# Fitting a minibinder to a phosphonate-transporting ATPase

How does a small protein grip a surface that is both oily and charged? At this site on a phosphonate-transporting ATPase from Cyanobacteriota, hydrophobic side chains lie among arginines, lysine and aspartates. Covering the oily groups is generally favorable, but covering a charge strips away its water, a cost the binder has to repay.

The target sequence: MLKSGDAVLEFTDVSLRASVGMGLLLDRITFAIAPQTRLAIVGPSGAGKTSLLRLMNRLSDPDSGQIWYRQQPLSQYSVIELRRQIGLVMQDSKLLGQSVEETLCYPARLRGVGAAAARRTLQPWFERLKIPQDWFGRQTVELSMGQRQRVAIARTLATEPDIVLLDEPTAAQDMGYAQHLLTYLMDADKLNAVVMVNHQLELVADWATHVLHLQQGKLVSYQAASQVDWPLLKQRIIDAQQENDWQDDWDENP

The starting minibinder, 63 residues long: MILSEETREHMRKIVAKAKEFLKKQGIPNPSFDTILEVALLYDLYKGEEPGVTVQKVKKVLSE

Folding the sequences together gives this model.
């Protein structure tokens, strides 16, 4: 019985085929995200974690099954409105302009909005995410990968989404900033859910409300974080990753 | 997986715009993910259907 709210995002028997060959990137994935969930998606490389995130904001369409957002099929939303509601921050958030300001203004320039208005919208987000103001004038080549990720996260949060999807957002951060980001996302009342692919289990163990364990395109488990055996989960992921490493040559031609 | 000719033409236009923009910014050979990101920003801010997807962008880039 659902409480006061229905699932925010729901997958029913969702499969996604690989671009090449006859394999599946995801195989009959079924789960539901309740309101106020902080979801950690974990699993070995190649498990389908990034593909799962891309399905959530319709960057990919499933080959079979159904995805529901707020009790309506995901396919029935305007794609543009949906992506404003469900923001995605990709792991390799390369900044495309020569300066940080140019990069941040790309969306506004595409819409014909002036750079000054765009900058004003982003100012509070720089403060919340501890991004120094003097980064605006820097060239993008001067930023580390972690600094580029911070800028990309701010750009996405400034659209005030309902759900934010983050692909490895702490991987290039030092421990202090990784903790700051996770604390900020935990306290962000306006977000209906936060979904994060993350391989640093020690970081997400205290942050997550739920854990989705993905392996070889299959849902292994979906659990409340308080019920997770973290040492066992970590060992299972390590073992699965070693198996993948030994079989790389054999998966070249299925 | 078969796209109408109208959808394919629309995707070619968006991808070409993304690549032209990136070239002007000093990135003449952008990665797939970089093209996808710029194309998504066009969708977000111009509101043109049909929407950009991984499959659609891959299809037009492979021609």
């Amino acid at each position: 019985m659902l409480k006061s709210g229905d699932a925010v995002l729901e997958f029913t028997d969702v499969s996604l085929r690989a671009s090449v060959g006859m394999g599946l990137l995801l195989d009959r994935i079924t789960f539901a995200i309740a309101p106020q969930t902080r979801l950690a998606i974990v699993g070995p490389s190649g498990a389908g974690k990034t593909s799962l995130l891309r399905l959530m904001n319709r960057l990919s369409d499933p080959d079979s099954g159904q995805i529901w957002y707020r009790q309506q099929p995901l396919s029935q939303y305007s794609v543009i409105e949906l992506r404003r509601q469900i923001g995605l921050v990709m792991q390799d958030s390369k900044l495309l302009g020569q300066s940080v300001e140019e990069t941040l203004c790309y969306p506004a320039r595409l819409r014909g909005v002036g750079a000054a208005a765009a900058r004003r919208t982003l100012q509070p987000w720089f403060e919340r995410l501890k991004i120094p103001q003097d980064w605006f004038g820097r060239q993008t080549v001067e930023l580390s990968m972690g600094q580029r990720q911070r800028v990309a996260i701010a750009r996405t949060l400034a659209t005030e989404p309902d759900i934010v999807l983050l692909d490895e957002p702490t991987a290039a951060q030092d421990m202090g900033y990784a903790q700051h980001l996770l604390t900020y996302l935990m306290d962000a009342d306006k977000l209906n859910a936060v979904v994060m692919v993350n391989h640093q289990l020690e970081l997400v163990a205290d942050w997550a409300t739920h854990v989705l364990h993905l392996q070889q395109g299959k849902l292994v488990s979906y659990q409340a974080a308080s019920q997770v055996d973290w040492p066992l989960l970590k060992q299972r992921i390590i073992d699965a990753q070693q198996e993948n490493d030994w079989q790389d040559d054999w998966d070249e031609n299925p | 997986m078969i796209l109408s000719e109208e959808t394919r033409e629309h995707m070619r236009k968006i991808v070409a715009k993304a690549k032209e923009f990136l070239k002007k910014q000093g990135i003449p050979n952008p990665s797939f993910d970089t093209i996808l990101e710029v194309a998504l920003l066009y969708d977000l801010y111009k509101g043109e259907e049909p929407g950009v997807t991984v499959q659609k962008v891959k299809k037009v880039l492979s021609e």

Each mutant is made from the best design so far and compared with it. All structures and outcomes here are computed predictions, not laboratory measurements.

## G47M

Binder G47 sits in the loop after helix 2 and only grazes target I80. Does G47M help, hurt or make no difference?

Prediction: It hurts badly.

The mutant has no reliable placement on the target. Glycine allows backbone angles that other residues resist, and the loop may need that freedom.

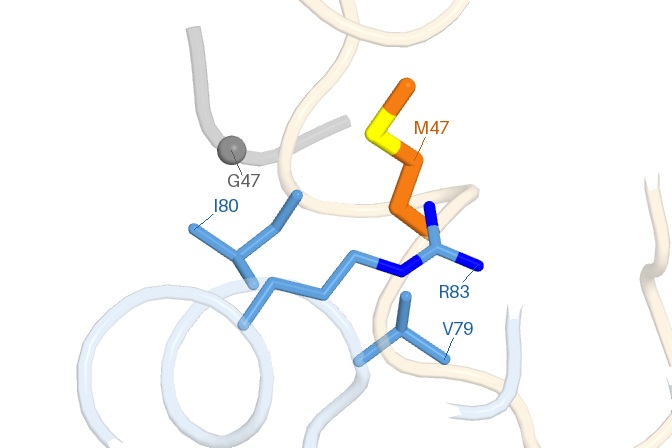
G47M laid onto the earlier pose near target V79, I80 and R83, with the old residue gray, the new one orange and target residues blue. Only one of the repeated predictions is pictured each time, with dashes for its possible hydrogen bonds; the description keeps to bonds found in a majority of the models.

## Q25L

Binder Q25, in helix 1, brushes target G97 and Q98. Is Q25L a gain-of-affinity mutation?

Prediction: No, expected affinity falls sharply.

No convincing complex emerges. Leucine cannot hydrogen bond as glutamine's amide does, which may matter, though such light contacts hardly explain the size of the loss.

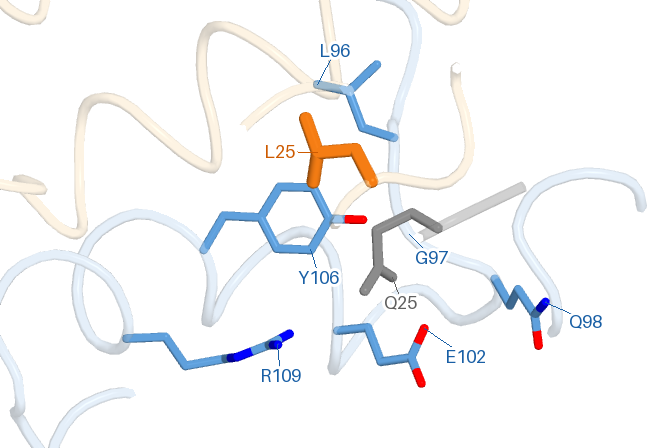
Q25L laid onto the earlier pose near target L96, G97 and Q98.

## V54M

In helix 3, binder V54 rests against target L59, and their backbones share a hydrogen bond. Is V54M affinity-enhancing, affinity-reducing or neutral?

Prediction: Strongly affinity-reducing, as modelled.

The binder's position becomes uncertain. The longer methionine may keep the two backbones from approaching closely enough to pair.

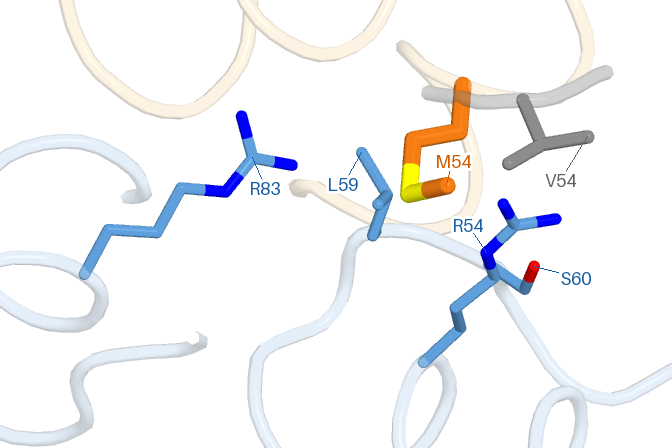
V54M overlaid on the earlier pose beside target R54, L59 and S60.

## L41P

Binder L41 lies in helix 2 and has no consistent target contact in the starting design. Does L41P make a better binder?

Prediction: No, it is expected to be a poorer one.

No dependable binding arrangement appears. Proline lacks the backbone NH that a helix uses for hydrogen bonding, so it probably distorts the helix carrying much of the interface.

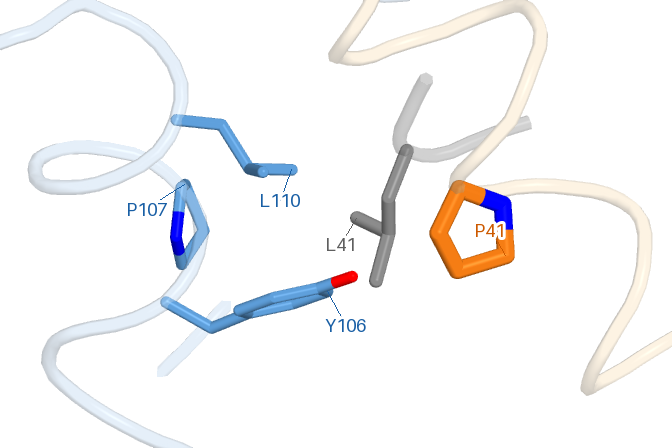
L41P with target Y106, P107 and L110.

## Q25Y

This mutant puts tyrosine at binder position 25, where glutamine skims target G97 and Q98. Can you order Q25Y without worrying about losing binding?

Prediction: No, binding is predicted to drop.

The loss is smaller than with leucine, although the placement is again unreliable. Tyrosine's hydroxyl might partly stand in for the polar amide.

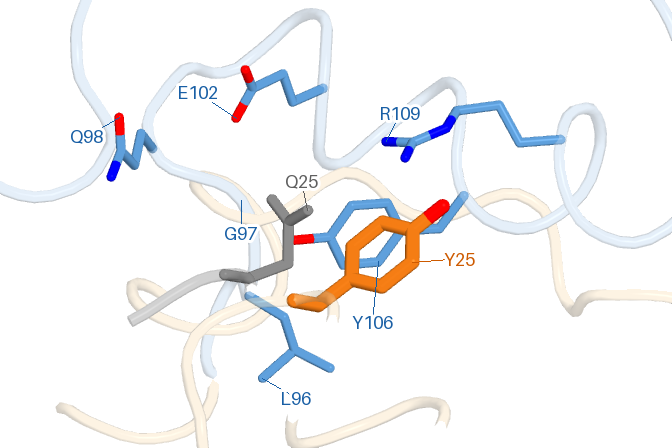
Q25Y overlaid on the earlier pose near target G97, Q98 and Y106.

## Q25V

Here valine replaces the same helix 1 glutamine beside target G97 and Q98. Would Q25V hold the target more firmly?

Prediction: No, the modelled hold is far weaker.

There is no trustworthy complex to inspect. Three replacements have now lost ground, suggesting that glutamine's flexible, polar side chain suits this spot. Valine is also a poor helix former.

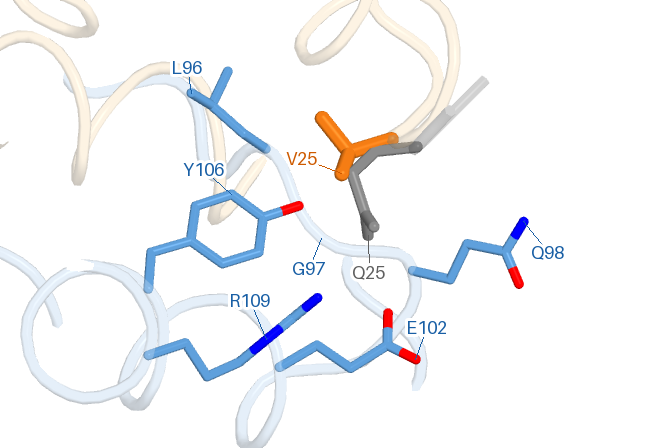
Q25V laid onto the earlier pose near target L96, G97 and Q98.

## G51S

Binder G51, in the loop leading to helix 3, makes glancing contact with target V79. Is G51S helpful, harmful or neutral?

Prediction: Very harmful.

Even this small addition leaves the binding geometry unresolved. The likely issue is a loop shape that favors glycine.

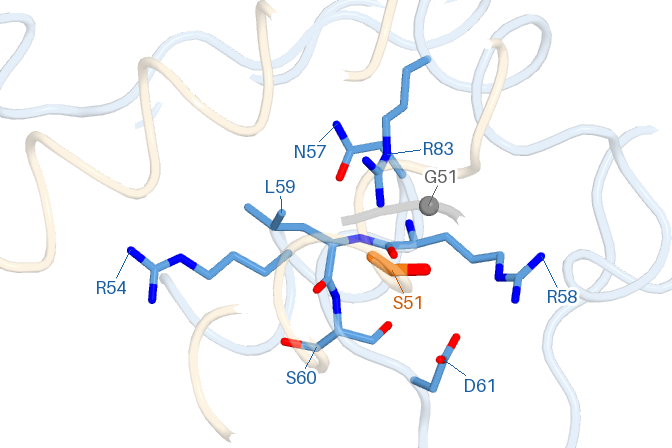
G51S overlaid on the earlier pose near target N57, L59 and R83.

## V52W

Binder V52, in the same loop, hydrogen bonds to target R83 through its backbone. Does V52W gain affinity?

Prediction: No, computed affinity drops steeply.

The mutant cannot be placed with confidence. Tryptophan offers the same backbone atoms, but its bulk may shift the loop away from the arginine. The starting design remains the best so far.

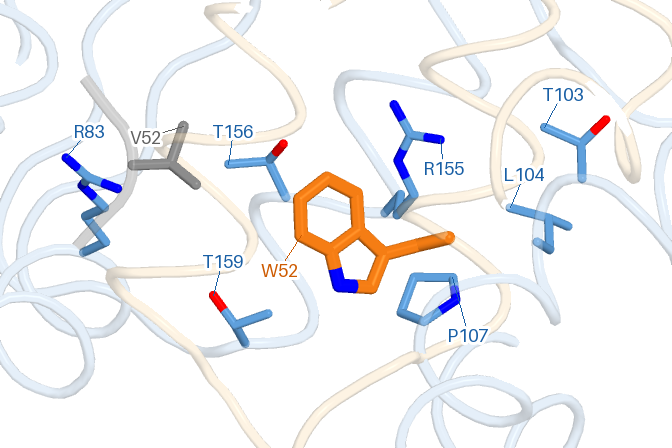
V52W laid onto the earlier pose near target R83, P107 and R155.

## T34D

Binder T34, in helix 2, only just reaches target K94. Should T34D be classed as affinity-enhancing, affinity-reducing or neutral?

Prediction: Affinity-enhancing, by a large computed margin.

Binder D34 lies against target K94 and forms a salt bridge with it, apparently outweighing repulsion from nearby target D92. Elsewhere, binder L22 now meets target K94, binder Y45 meets target L96, and binder Q25 hydrogen bonds to target T140. T34D is carried forward.

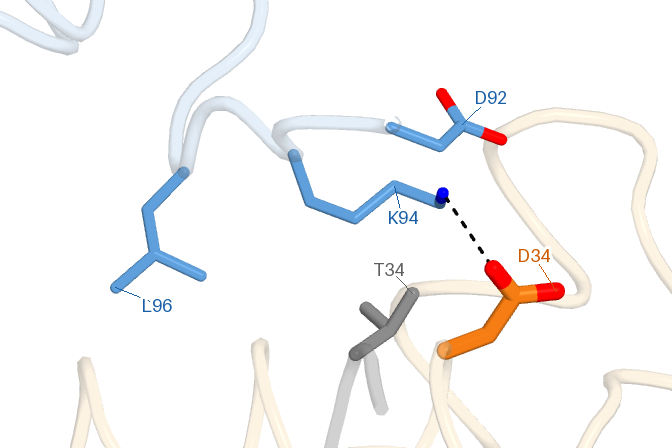
T34D with target D92, K94 and L96.

## D43N

Binder D43, in helix 2, forms a salt bridge with target R83. Does adding D43N improve on the best design so far?

Prediction: No, it is expected to bind far more poorly.

No well-defined complex remains. Asparagine is nearly the same size as aspartate but neutral, which points to the negative charge as the important feature.

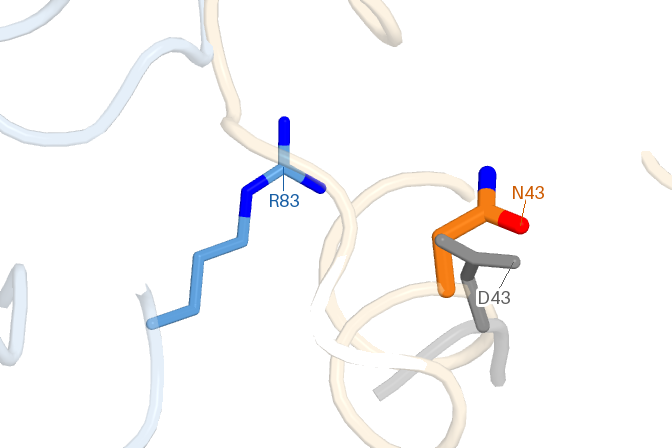
D43N overlaid on the earlier pose beside target R83.

## L40Y

Binder L40, midway along helix 2, nestles against target L59 and R83. Could you order L40Y without fear of weaker binding?

Prediction: Yes, binding is expected to improve.

Tyrosine keeps both contacts, reaches target M90 and hydrogen bonds to target N57. A ring with a polar tip seems well matched to this mixed surface. Binder Y45 gains contact with target R155, and binder V54 and Q55 both engage target S60, while binder L36 loses target M90. L40Y joins T34D in the best design so far.

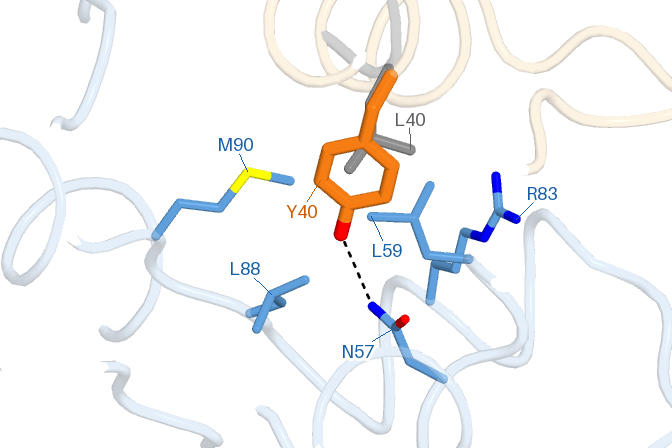
L40Y among target N57, L59, R83, L88 and M90.

## D34Y

Binder D34 pairs with target K94 but sits near the like charge of target D92. Would D34Y give a firmer grip?

Prediction: No, the predicted grip is looser.

Tyrosine hydrogen bonds to target D92 and still leans on K94, but the salt bridge is gone. Binder L22 also loses target K94, and binder Q55 loses its hydrogen bond to target S60. Since aspartate beats both threonine and tyrosine, the charge pair is probably worth the repulsion, and D34 stays.

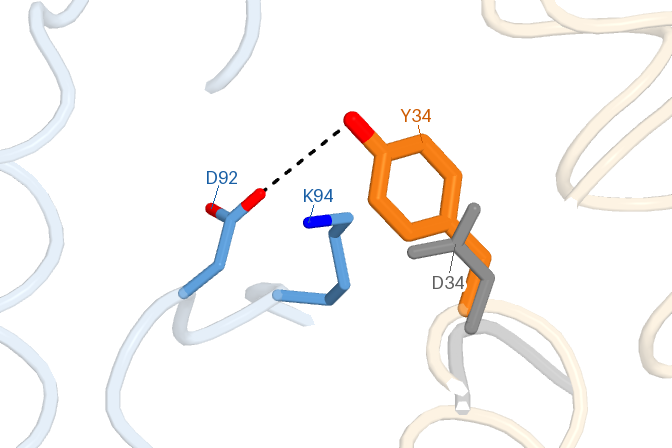
D34Y with target D92 and K94.

## E37D

Binder E37, in helix 2, lies along target M90, S93 and K94 and hydrogen bonds to that lysine's backbone. Does E37D help, hurt or neither?

Prediction: It is about neutral.

The shorter acid gives up target S93 but keeps the other contacts, including the hydrogen bond, which may be what counts. Binder L36 regains target M90, while binder E49 stops resting on target I80. With no clear gain, E37 stays.

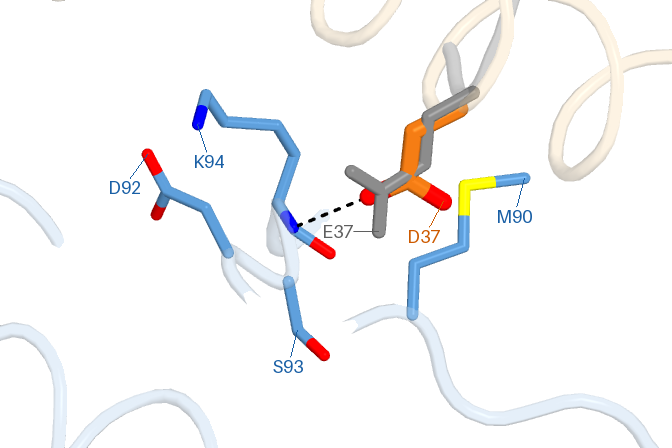
E37D beside target M90, D92, S93 and K94.

## E37I

Isoleucine now replaces binder E37, the glutamate that reaches the backbone of target K94. Does E37I raise affinity?

Prediction: No, modelled affinity is much lower.

The binder finds no credible position. Both acids can accept a hydrogen bond from the target backbone, whereas isoleucine's side chain cannot, a plausible cause of the loss.

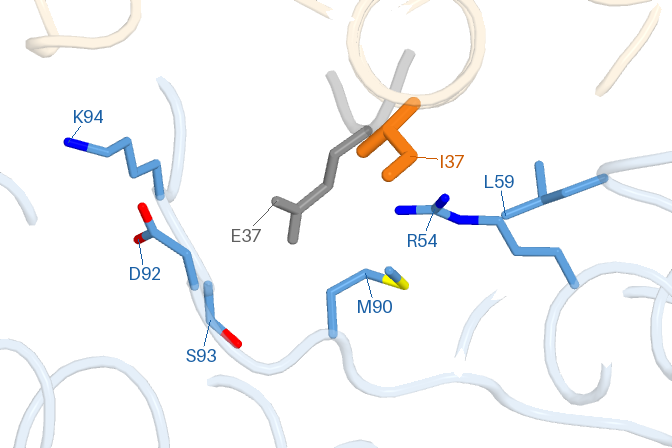
E37I laid onto the earlier pose near target M90, S93 and K94.

## G47F

This mutant puts phenylalanine at binder G47, the loop glycine in faint contact with target I80. Does G47F enhance affinity, reduce it or leave it unchanged?

Prediction: It reduces predicted affinity.

The ring settles against target I80, R84 and R111, but binder V54 and Q55 lose their contacts with target S60. As with methionine, replacing glycine may strain the loop, here at the expense of helix 3.

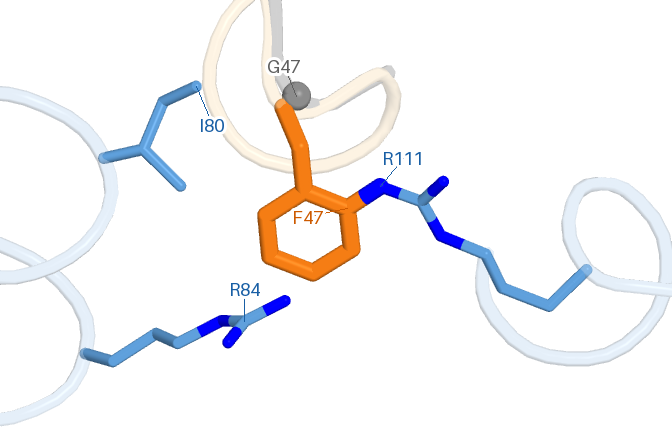
G47F with target I80, R84 and R111.

## The best design: T34D with L40Y

The best design overall carries T34D and L40Y. It ranks far above the start, and its interface is predicted with confidence.

Its sequence: MILSEETREHMRKIVAKAKEFLKKQGIPNPSFDDILEVAYLYDLYKGEEPGVTVQKVKKVLSE

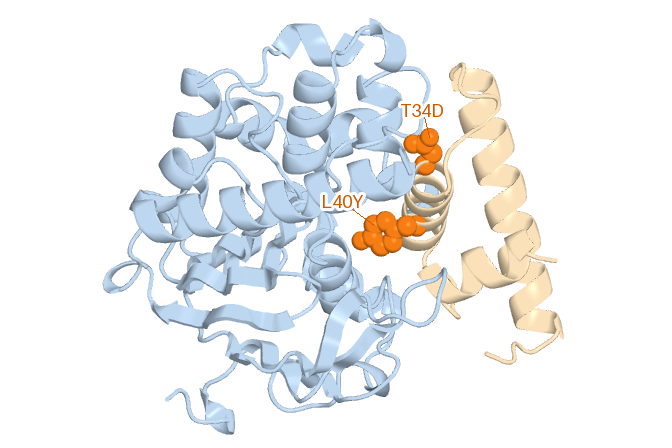
The whole final complex, with the target pale blue, the binder pale orange and the T34D and L40Y side chains as orange spheres.

## What this target wants from a binder

The predictions favor an interface built around helix 2, with acids facing the target's positive charges. Binder D33, D34 and D43 pair with target R54, K94 and R83, respectively. Binder position 37 favors a hydrogen bond acceptor for the backbone of target K94, and either glutamate or aspartate serves.

Larger side chains fill in around these charges. Tyrosine is preferred to leucine at binder position 40, where it covers target L59 and M90 and bonds to N57. Binder L41, Y42 and Y45 gather around target L96. In helix 3, compact V54 pairs its backbone with that of target L59.

The predictions also favor keeping the binder's polar Q25 and its loop glycines, G47 and G51, however little they seem to touch. They argue against extra bulk at positions 52 and 54, proline at 41, and removing the acids at 34, 37 or 43.